# Nanobody swaps against UDP-4-amino-4,6-dideoxy-N-acetyl-beta-L-altrosamine N-acetyltransferase

Target, from Eubacterium: MENKIIKIRNIGLEDTDYIVKWRNNPRVFHNFIFDQKLTKEMHLNWMNSKVKSGGVEQFIVLESERPIGSFYFRDIDKKNKSAEYGIFIGEDSAIGKGYGNYIAKKALEYAFDVLDLETVNLRVFEDNKIAIKSYENAGFVKTDYAEEVIKSGEKRTVIFMKMEKRKYEQN

Starting nanobody, numbered sequentially: QVQLQESGGGLVEAGGSLRLSCLGSGLRFSFLDMGWFRQAPGKEREFVASILVGADITNYADSVKGRFTISRDNAKNTVYLQMSSLKPEDTAVYYCAGERIGRYDVWGQGTQVTVSS

Folding the sequences together gives this model.
């Protein structure tokens, strides 16, 4: 019998209401680069195109059987063995428990051991210091790349971070 | 290829204490969720405790809550099970296990704990 508090499963269409709720939670929305409130139709299009085609793999994270957040790999490139990692913890009650770091480590395990990737990339707002520290604790390093974007009328800097398979294999 | 080796078992009187250790070898020990399981003669292997990677998130079987404490030291590649207030029904072979991608797929050889009345 498995008594693990945190479980991970593939996303299904039955999760749509959770995704829409979480992505539109102001805490989550503020730190998501896409600057538009998520609708059911937008998420279903994502599922029916990117997820169905295998260009995205997306997962639901559960705390004691309750969905609390999601992570995904997008732009999966089998030739270059790379993808972009994203995560949001949608339930406010699940914040401050170390789950971001845990999820990142499990995501890296899947990326390198199951997807056979060589590089995992991510984008994060420079001012999201909590997320950046969580990514660094999981082994991501900042790159030299940055972009300026407009998010909700405000100019913000997006930085790029990466994790490589050889670092993962070294611990 | 991660390998696990338990130690610290033995004979102890009821009410006593033991500390089990699980030494891991391999390049990715710090990415494993770890657990302790036990198996008494003629019984199925049962869950005892778990500790998740990257945080101090622990879980315990009801039969050991308040008596056993799991901990880990990633710098030493070691997981511990501190057992207190031992009872004869705690007598079993104790196994350390590592979980990847939702499955316990790395197991130690086991260490015998015998609790005398």

All structures and effects on binding here are computed predictions, not measurements.

## p.Gly54Glu and p.Gly102Val

This mutant is expected to enhance affinity and becomes the best design so far. The starting nanobody has no reliably modelled placement, but now its CDR2 Glu54 rests against the target's Asn101, Tyr102 and Lys105, forming a salt bridge with the lysine. In CDR3, Val102 meets target Tyr110. Replacing glycines adds contact surface and may stiffen the loops, though either swap could be responsible.

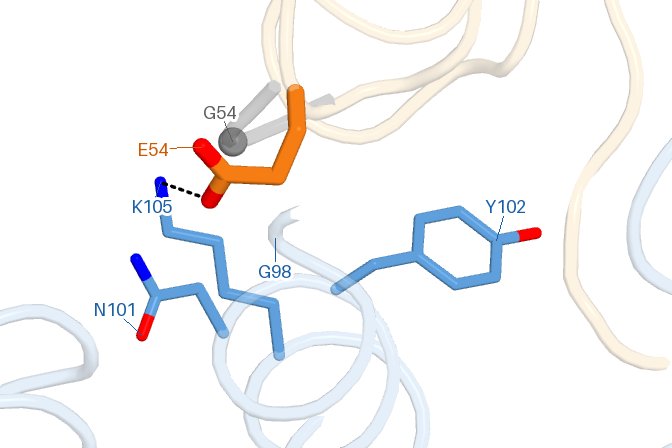
p.Gly54Glu near target Asn101, Tyr102 and Lys105, with the old side chain gray, the new one orange and target residues blue. In every panel, a dashed line is a polar contact in that particular model; some don't hold up in repeat predictions, and the text doesn't count them.

## p.Asp56Asn, p.Glu99Asp and p.Tyr104Arg

Affinity is expected to rise again, so all three swaps carry forward. The contacts don't show why. In CDR3, Asp99 keeps the glutamate's salt bridge to target Lys4 and hydrogen bond to the target's Met1 backbone. The binder's Asn56 only grazes target Lys97, and position 104 makes no lasting contact with either side chain.

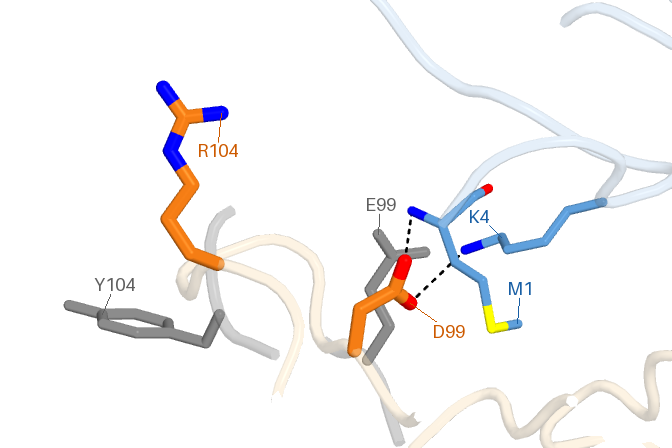
p.Glu99Asp and p.Tyr104Arg, shown with target Met1 and Lys4.

## p.Asn59Phe and p.Ala97Arg

This pair is expected to reduce affinity sharply and is dropped. Before the swaps, CDR2 Asn59 hydrogen-bonds to the target's Asn3 backbone and leans on Ile5, while CDR3 Ala97 just brushes target Met1. Afterwards, no dependable pose emerges. Phenylalanine cannot make that side-chain bond, and arginine may be too large for the alanine's space.

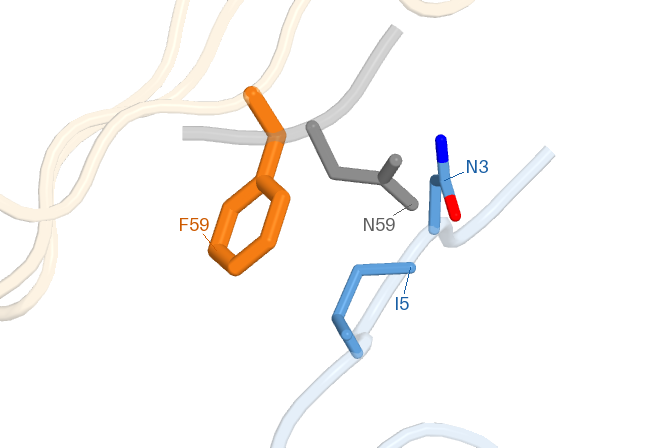
p.Asn59Phe beside target Asn3 and Ile5.

## p.Val53Glu, p.Thr58Met and p.Asp105Phe

Reduced affinity is expected, so the best design so far stands. CDR2 Glu53 keeps the valine's contact with target Tyr102 and adds a salt bridge to Lys106, while Met58 gives up a faint touch on target Ile5. In CDR3, Phe105 still meets target Met1 but lacks the aspartate's hydrogen bond to its backbone. That loss may outweigh the new charge pair.

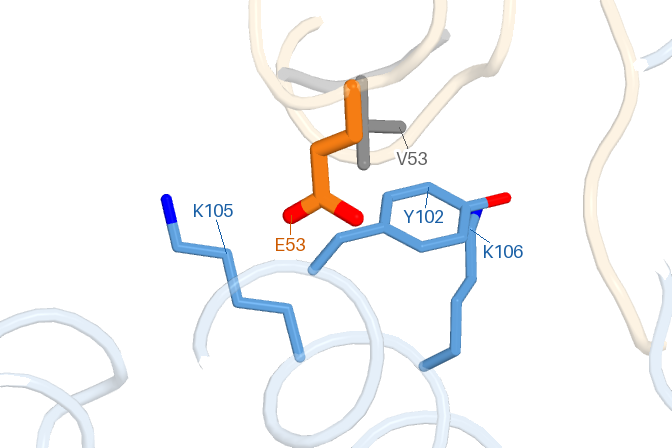
p.Val53Glu with target Tyr102, Lys105 and Lys106.

## p.Arg28Asn and p.Ile101His

A large drop in affinity is expected, and neither swap stays. CDR1 Arg28 normally pairs with target Asp113 and hydrogen-bonds to Tyr168. CDR3 Ile101 lies against target Glu109 and Tyr110, bonding to the glutamate through its backbone. With a short, neutral asparagine and a polar histidine there, the placement becomes uncertain, plausibly from lost charge, poorer fit or both.

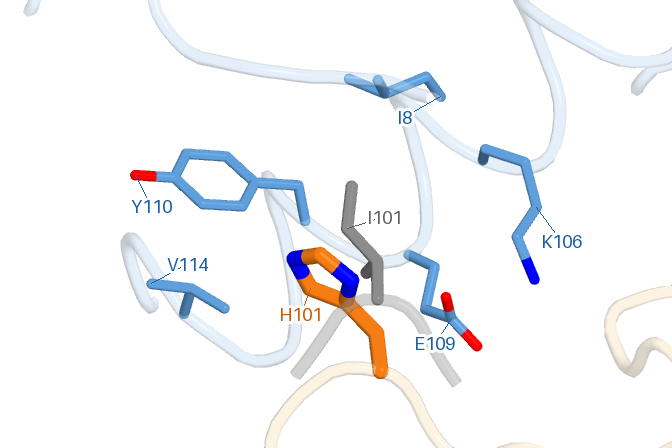
p.Ile101His among target Ile8, Lys106, Glu109, Tyr110 and Val114.

## p.Leu52Tyr, p.Thr58Ala and p.Asp105Ile

These swaps are expected to reduce affinity greatly and are discarded. CDR2 Leu52 normally nestles among target Lys4, Ile6 and Tyr102, where tyrosine may be too bulky. The binder also loses Thr58, a marginal contact, and again the Asp105 side chain that bonds to target Met1. The model finds no convincing complex.

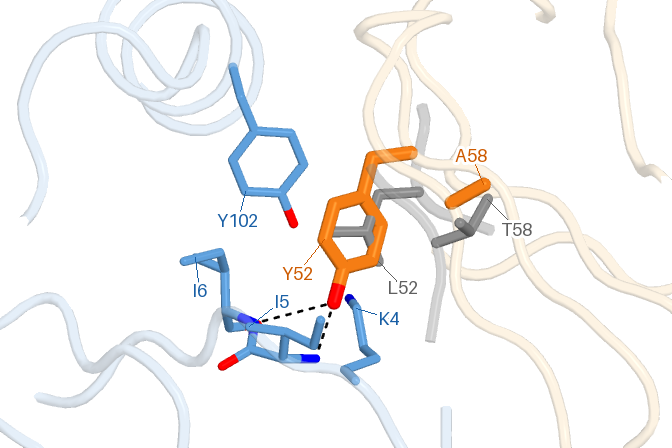
p.Leu52Tyr and p.Thr58Ala near target Lys4, Ile5, Ile6 and Tyr102.

## p.Phe31Ser, p.Val53Gln and p.Asn59Phe

This mutant is expected to reduce affinity and is set aside. CDR1 Ser31 keeps a backbone hydrogen bond to target Lys106, but the phenylalanine's contacts with target Tyr168 and Asn171 disappear. The binder's Gln53 gains a hydrogen bond to Lys106, while Phe59 trades the bond to target Asn3 for contact with Ile6. The gains apparently fall short of the losses. Since Phe59 permits a pose here, Arg97 becomes the stronger suspect in the earlier pair.

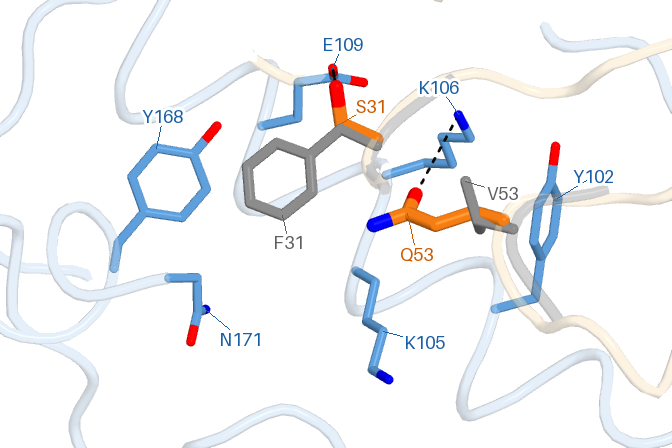
p.Val53Gln and p.Phe31Ser with target Tyr102, Lys105, Lys106, Tyr168 and Asn171.

## p.Glu54Gly and p.Asp99Arg

Much lower affinity is expected, so both binder acids stay in place. Gly54 makes a backbone hydrogen bond to target Asn101 but has no salt bridge to Lys105. Arg99 still bonds to target Met1, yet its pairing with Lys4 is gone, as is that of binder Asp33. Removing negative charge and adding positive charge probably suits this lysine-rich surface poorly.

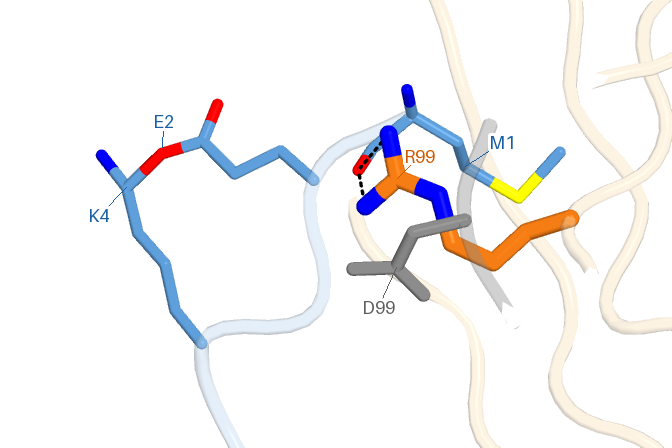
p.Asp99Arg near target Met1, Glu2 and Lys4.

## p.Arg28Tyr and p.Glu54Trp

The two aromatics are expected to reduce affinity steeply and are rejected. Neither can preserve the salt bridge it replaces, from binder Arg28 to target Asp113 or from binder Glu54 to target Lys105. No reliable pose remains, suggesting that bulk is a poor substitute for complementary charge.

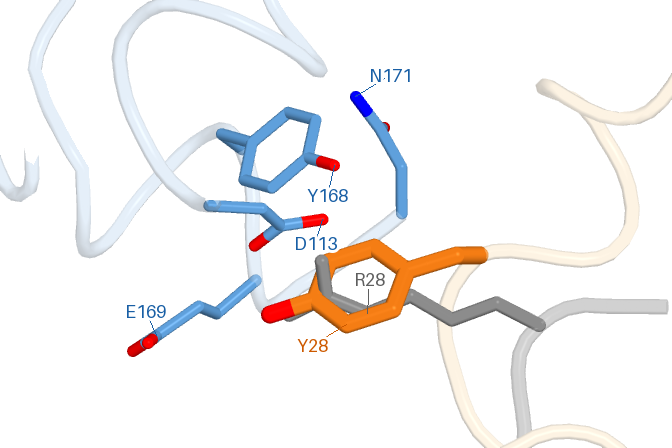
p.Arg28Tyr with target Asp113, Tyr168, Glu169 and Asn171.

## p.Met34Gln, p.Ser50Pro and p.Ile101Val

Affinity is expected to fall a long way, and the best design so far is unchanged. Binder positions 34 and 50 only skim the target's N-terminus, before and after. Val101 still meets target Glu109 and Tyr110 but loses the backbone hydrogen bond, and binder Asn59 loses its bond to target Asn3. Proline in a strand, or glutamine at a usually buried position, may distort the loops' support.

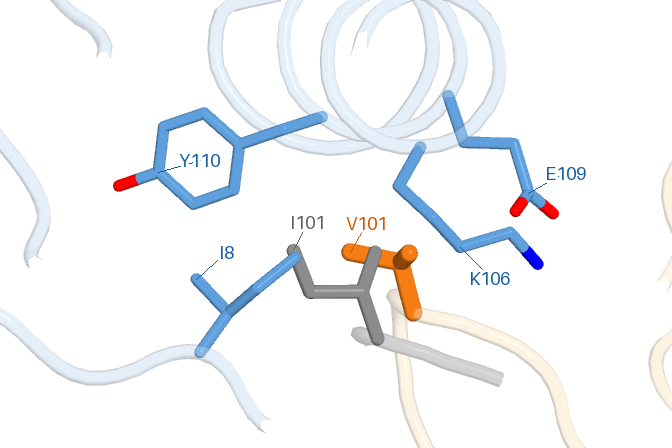
p.Ile101Val among target Ile8, Lys106, Glu109 and Tyr110.

## p.Arg28Lys and p.Asp33Ile

This combination is expected to reduce affinity severely and goes no further. CDR1 Asp33 normally forms salt bridges with target Lys4 and Lys106 and hydrogen-bonds to Tyr102. Isoleucine can do none of this, whereas lysine at binder position 28 at least conserves the charge. The mutant has no trustworthy placement.

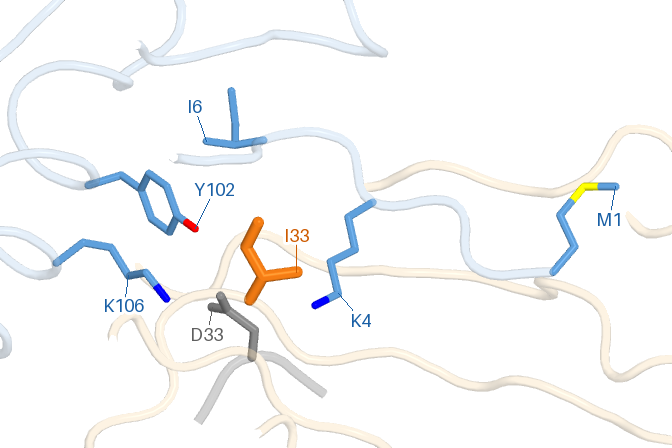
p.Asp33Ile surrounded by target Met1, Lys4, Ile6, Tyr102 and Lys106.

## p.Arg28Lys and p.Arg100Ala

Affinity is expected to stay about level, so the pair is not adopted. Binder Lys28 keeps the salt bridge to target Asp113, though not the hydrogen bond to Tyr168. CDR3 Ala100 gives up the arginine's salt bridges to target Glu109 and Asp113, apparently at little cost. Tolerance of Lys28 here points to losing Asp33 as the previous mutant's main problem.

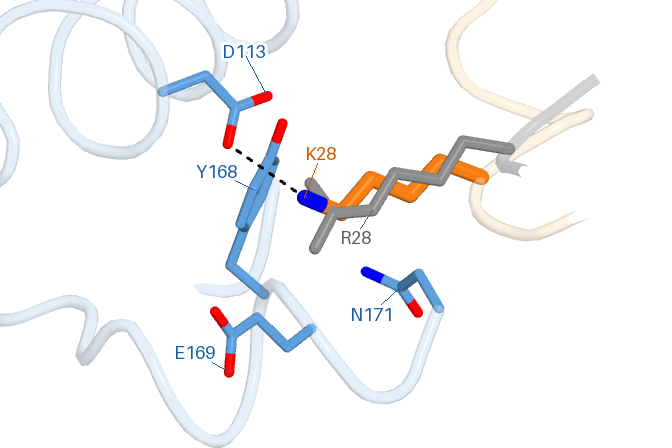
p.Arg28Lys with target Asp113, Tyr168, Glu169 and Asn171.

## p.Met34Leu and p.Arg103Leu

These leucines are expected to enhance affinity greatly, making this the best design so far. The contacts offer little explanation. CDR1 Leu34 grazes target Met1 as the methionine does, and CDR3 position 103 has no persistent target contact either way. Binder Val102 now meets target Asp113, but that also happens in mutants that bring no gain. Better internal packing or one less positive charge might help.

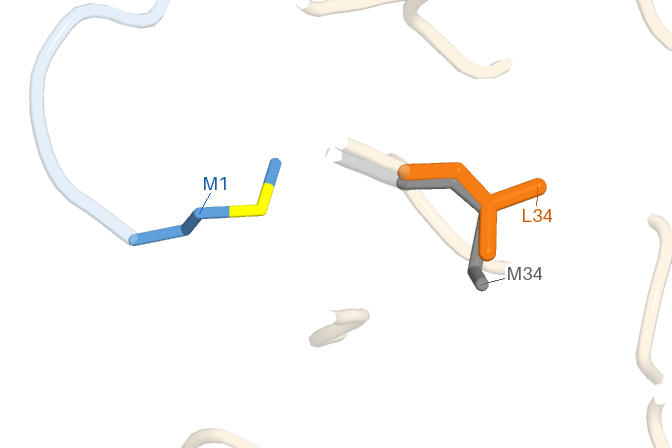
p.Met34Leu near target Met1.

## p.Ser50Leu and p.Asn59Tyr

Here affinity is expected to plunge, and both swaps are left behind. CDR2 Ser50 sits lightly against target Met1, Asn3 and Lys4, possibly leaving too little room for leucine. Binder Tyr59 replaces the asparagine that bonds to the target's Asn3 backbone. The pose becomes unreliable, perhaps through crowding around the target's N-terminus.

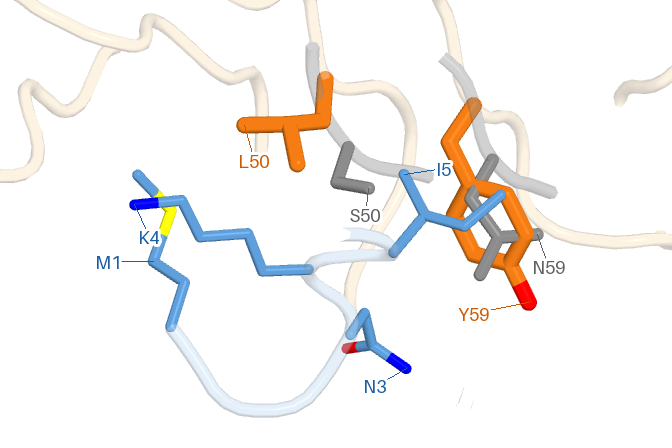
p.Ser50Leu and p.Asn59Tyr beside target Met1, Asn3, Lys4 and Ile5.

## p.Glu54Gln and p.Arg100Phe

This mutant is expected to reduce affinity substantially and is not kept. Binder Gln54 has the glutamate's shape without the charge for target Lys105, and Phe100 cannot form salt bridges with target Glu109 and Asp113. No credible pose results. Because Ala100 is tolerated earlier, the lost acid or the ring's bulk seems likelier to blame than the lost arginine.

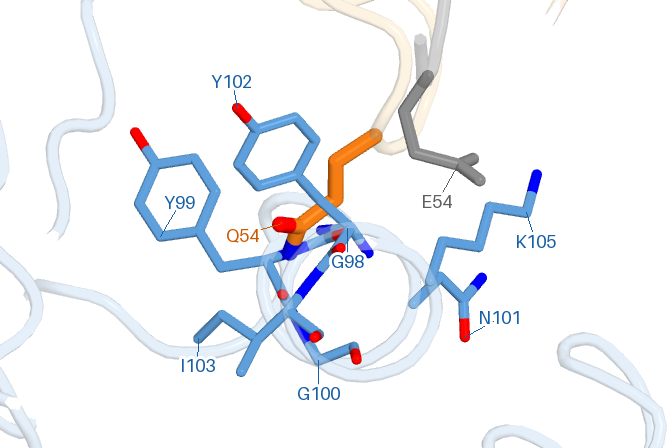
p.Glu54Gln laid onto the earlier design's pose, with target Tyr99, Asn101, Tyr102 and Lys105.

## The final design and what the target wants

The best design overall carries p.Met34Leu, p.Gly54Glu, p.Asp56Asn, p.Glu99Asp, p.Gly102Val, p.Arg103Leu and p.Tyr104Arg. Its interface is confidently modelled, and it is expected to bind far better than the starting nanobody.

Final sequence: QVQLQESGGGLVEAGGSLRLSCLGSGLRFSFLDLGWFRQAPGKEREFVASILVEANITNYADSVKGRFTISRDNAKNTVYLQMSSLKPEDTAVYYCAGDRIVLRDVWGQGTQVTVSS

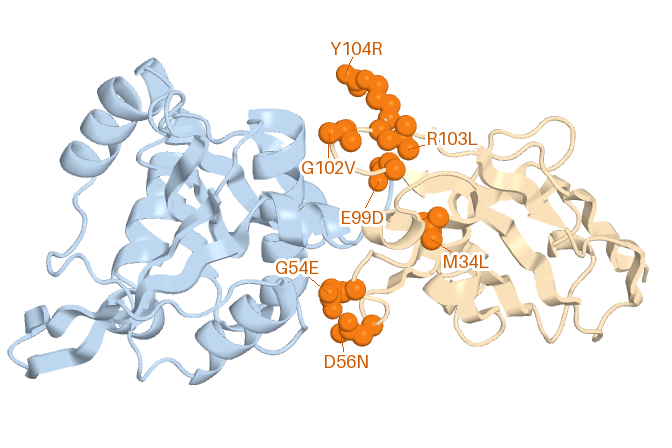
The final complex, with the target pale blue, the binder pale orange and side chains that differ from the start as orange spheres.

Every mutant combines swaps, so lessons about single positions remain inferences. The predictions favor binder acids facing the target's lysines: Asp33 for Lys4 and Lys106, Glu54 for Lys105, and Asp99 for Lys4. They also favor arginine or lysine at binder position 28, opposite target Asp113, while the charge at position 100 looks dispensable.

Around the target's N-terminus, the preference is for hydrogen bonds to its backbone from binder Asn59, Asp99 and Asp105, with framework Phe37 and Phe47 lying alongside. Hydrophobic binder residues complete the fit: Leu52, Val53 and Ile57 around target Tyr102, Ile101 against Tyr110, and Phe31 against Tyr168. Leucines at binder positions 34 and 103 are favored as a pair despite little direct contact.

The predictions argue against removing the binder's interface acids, putting bulky residues at its positions 50, 52, 59 or 97, or introducing proline at 50. An extra polar contact, like those gained at binder position 53, does not by itself signal a better design.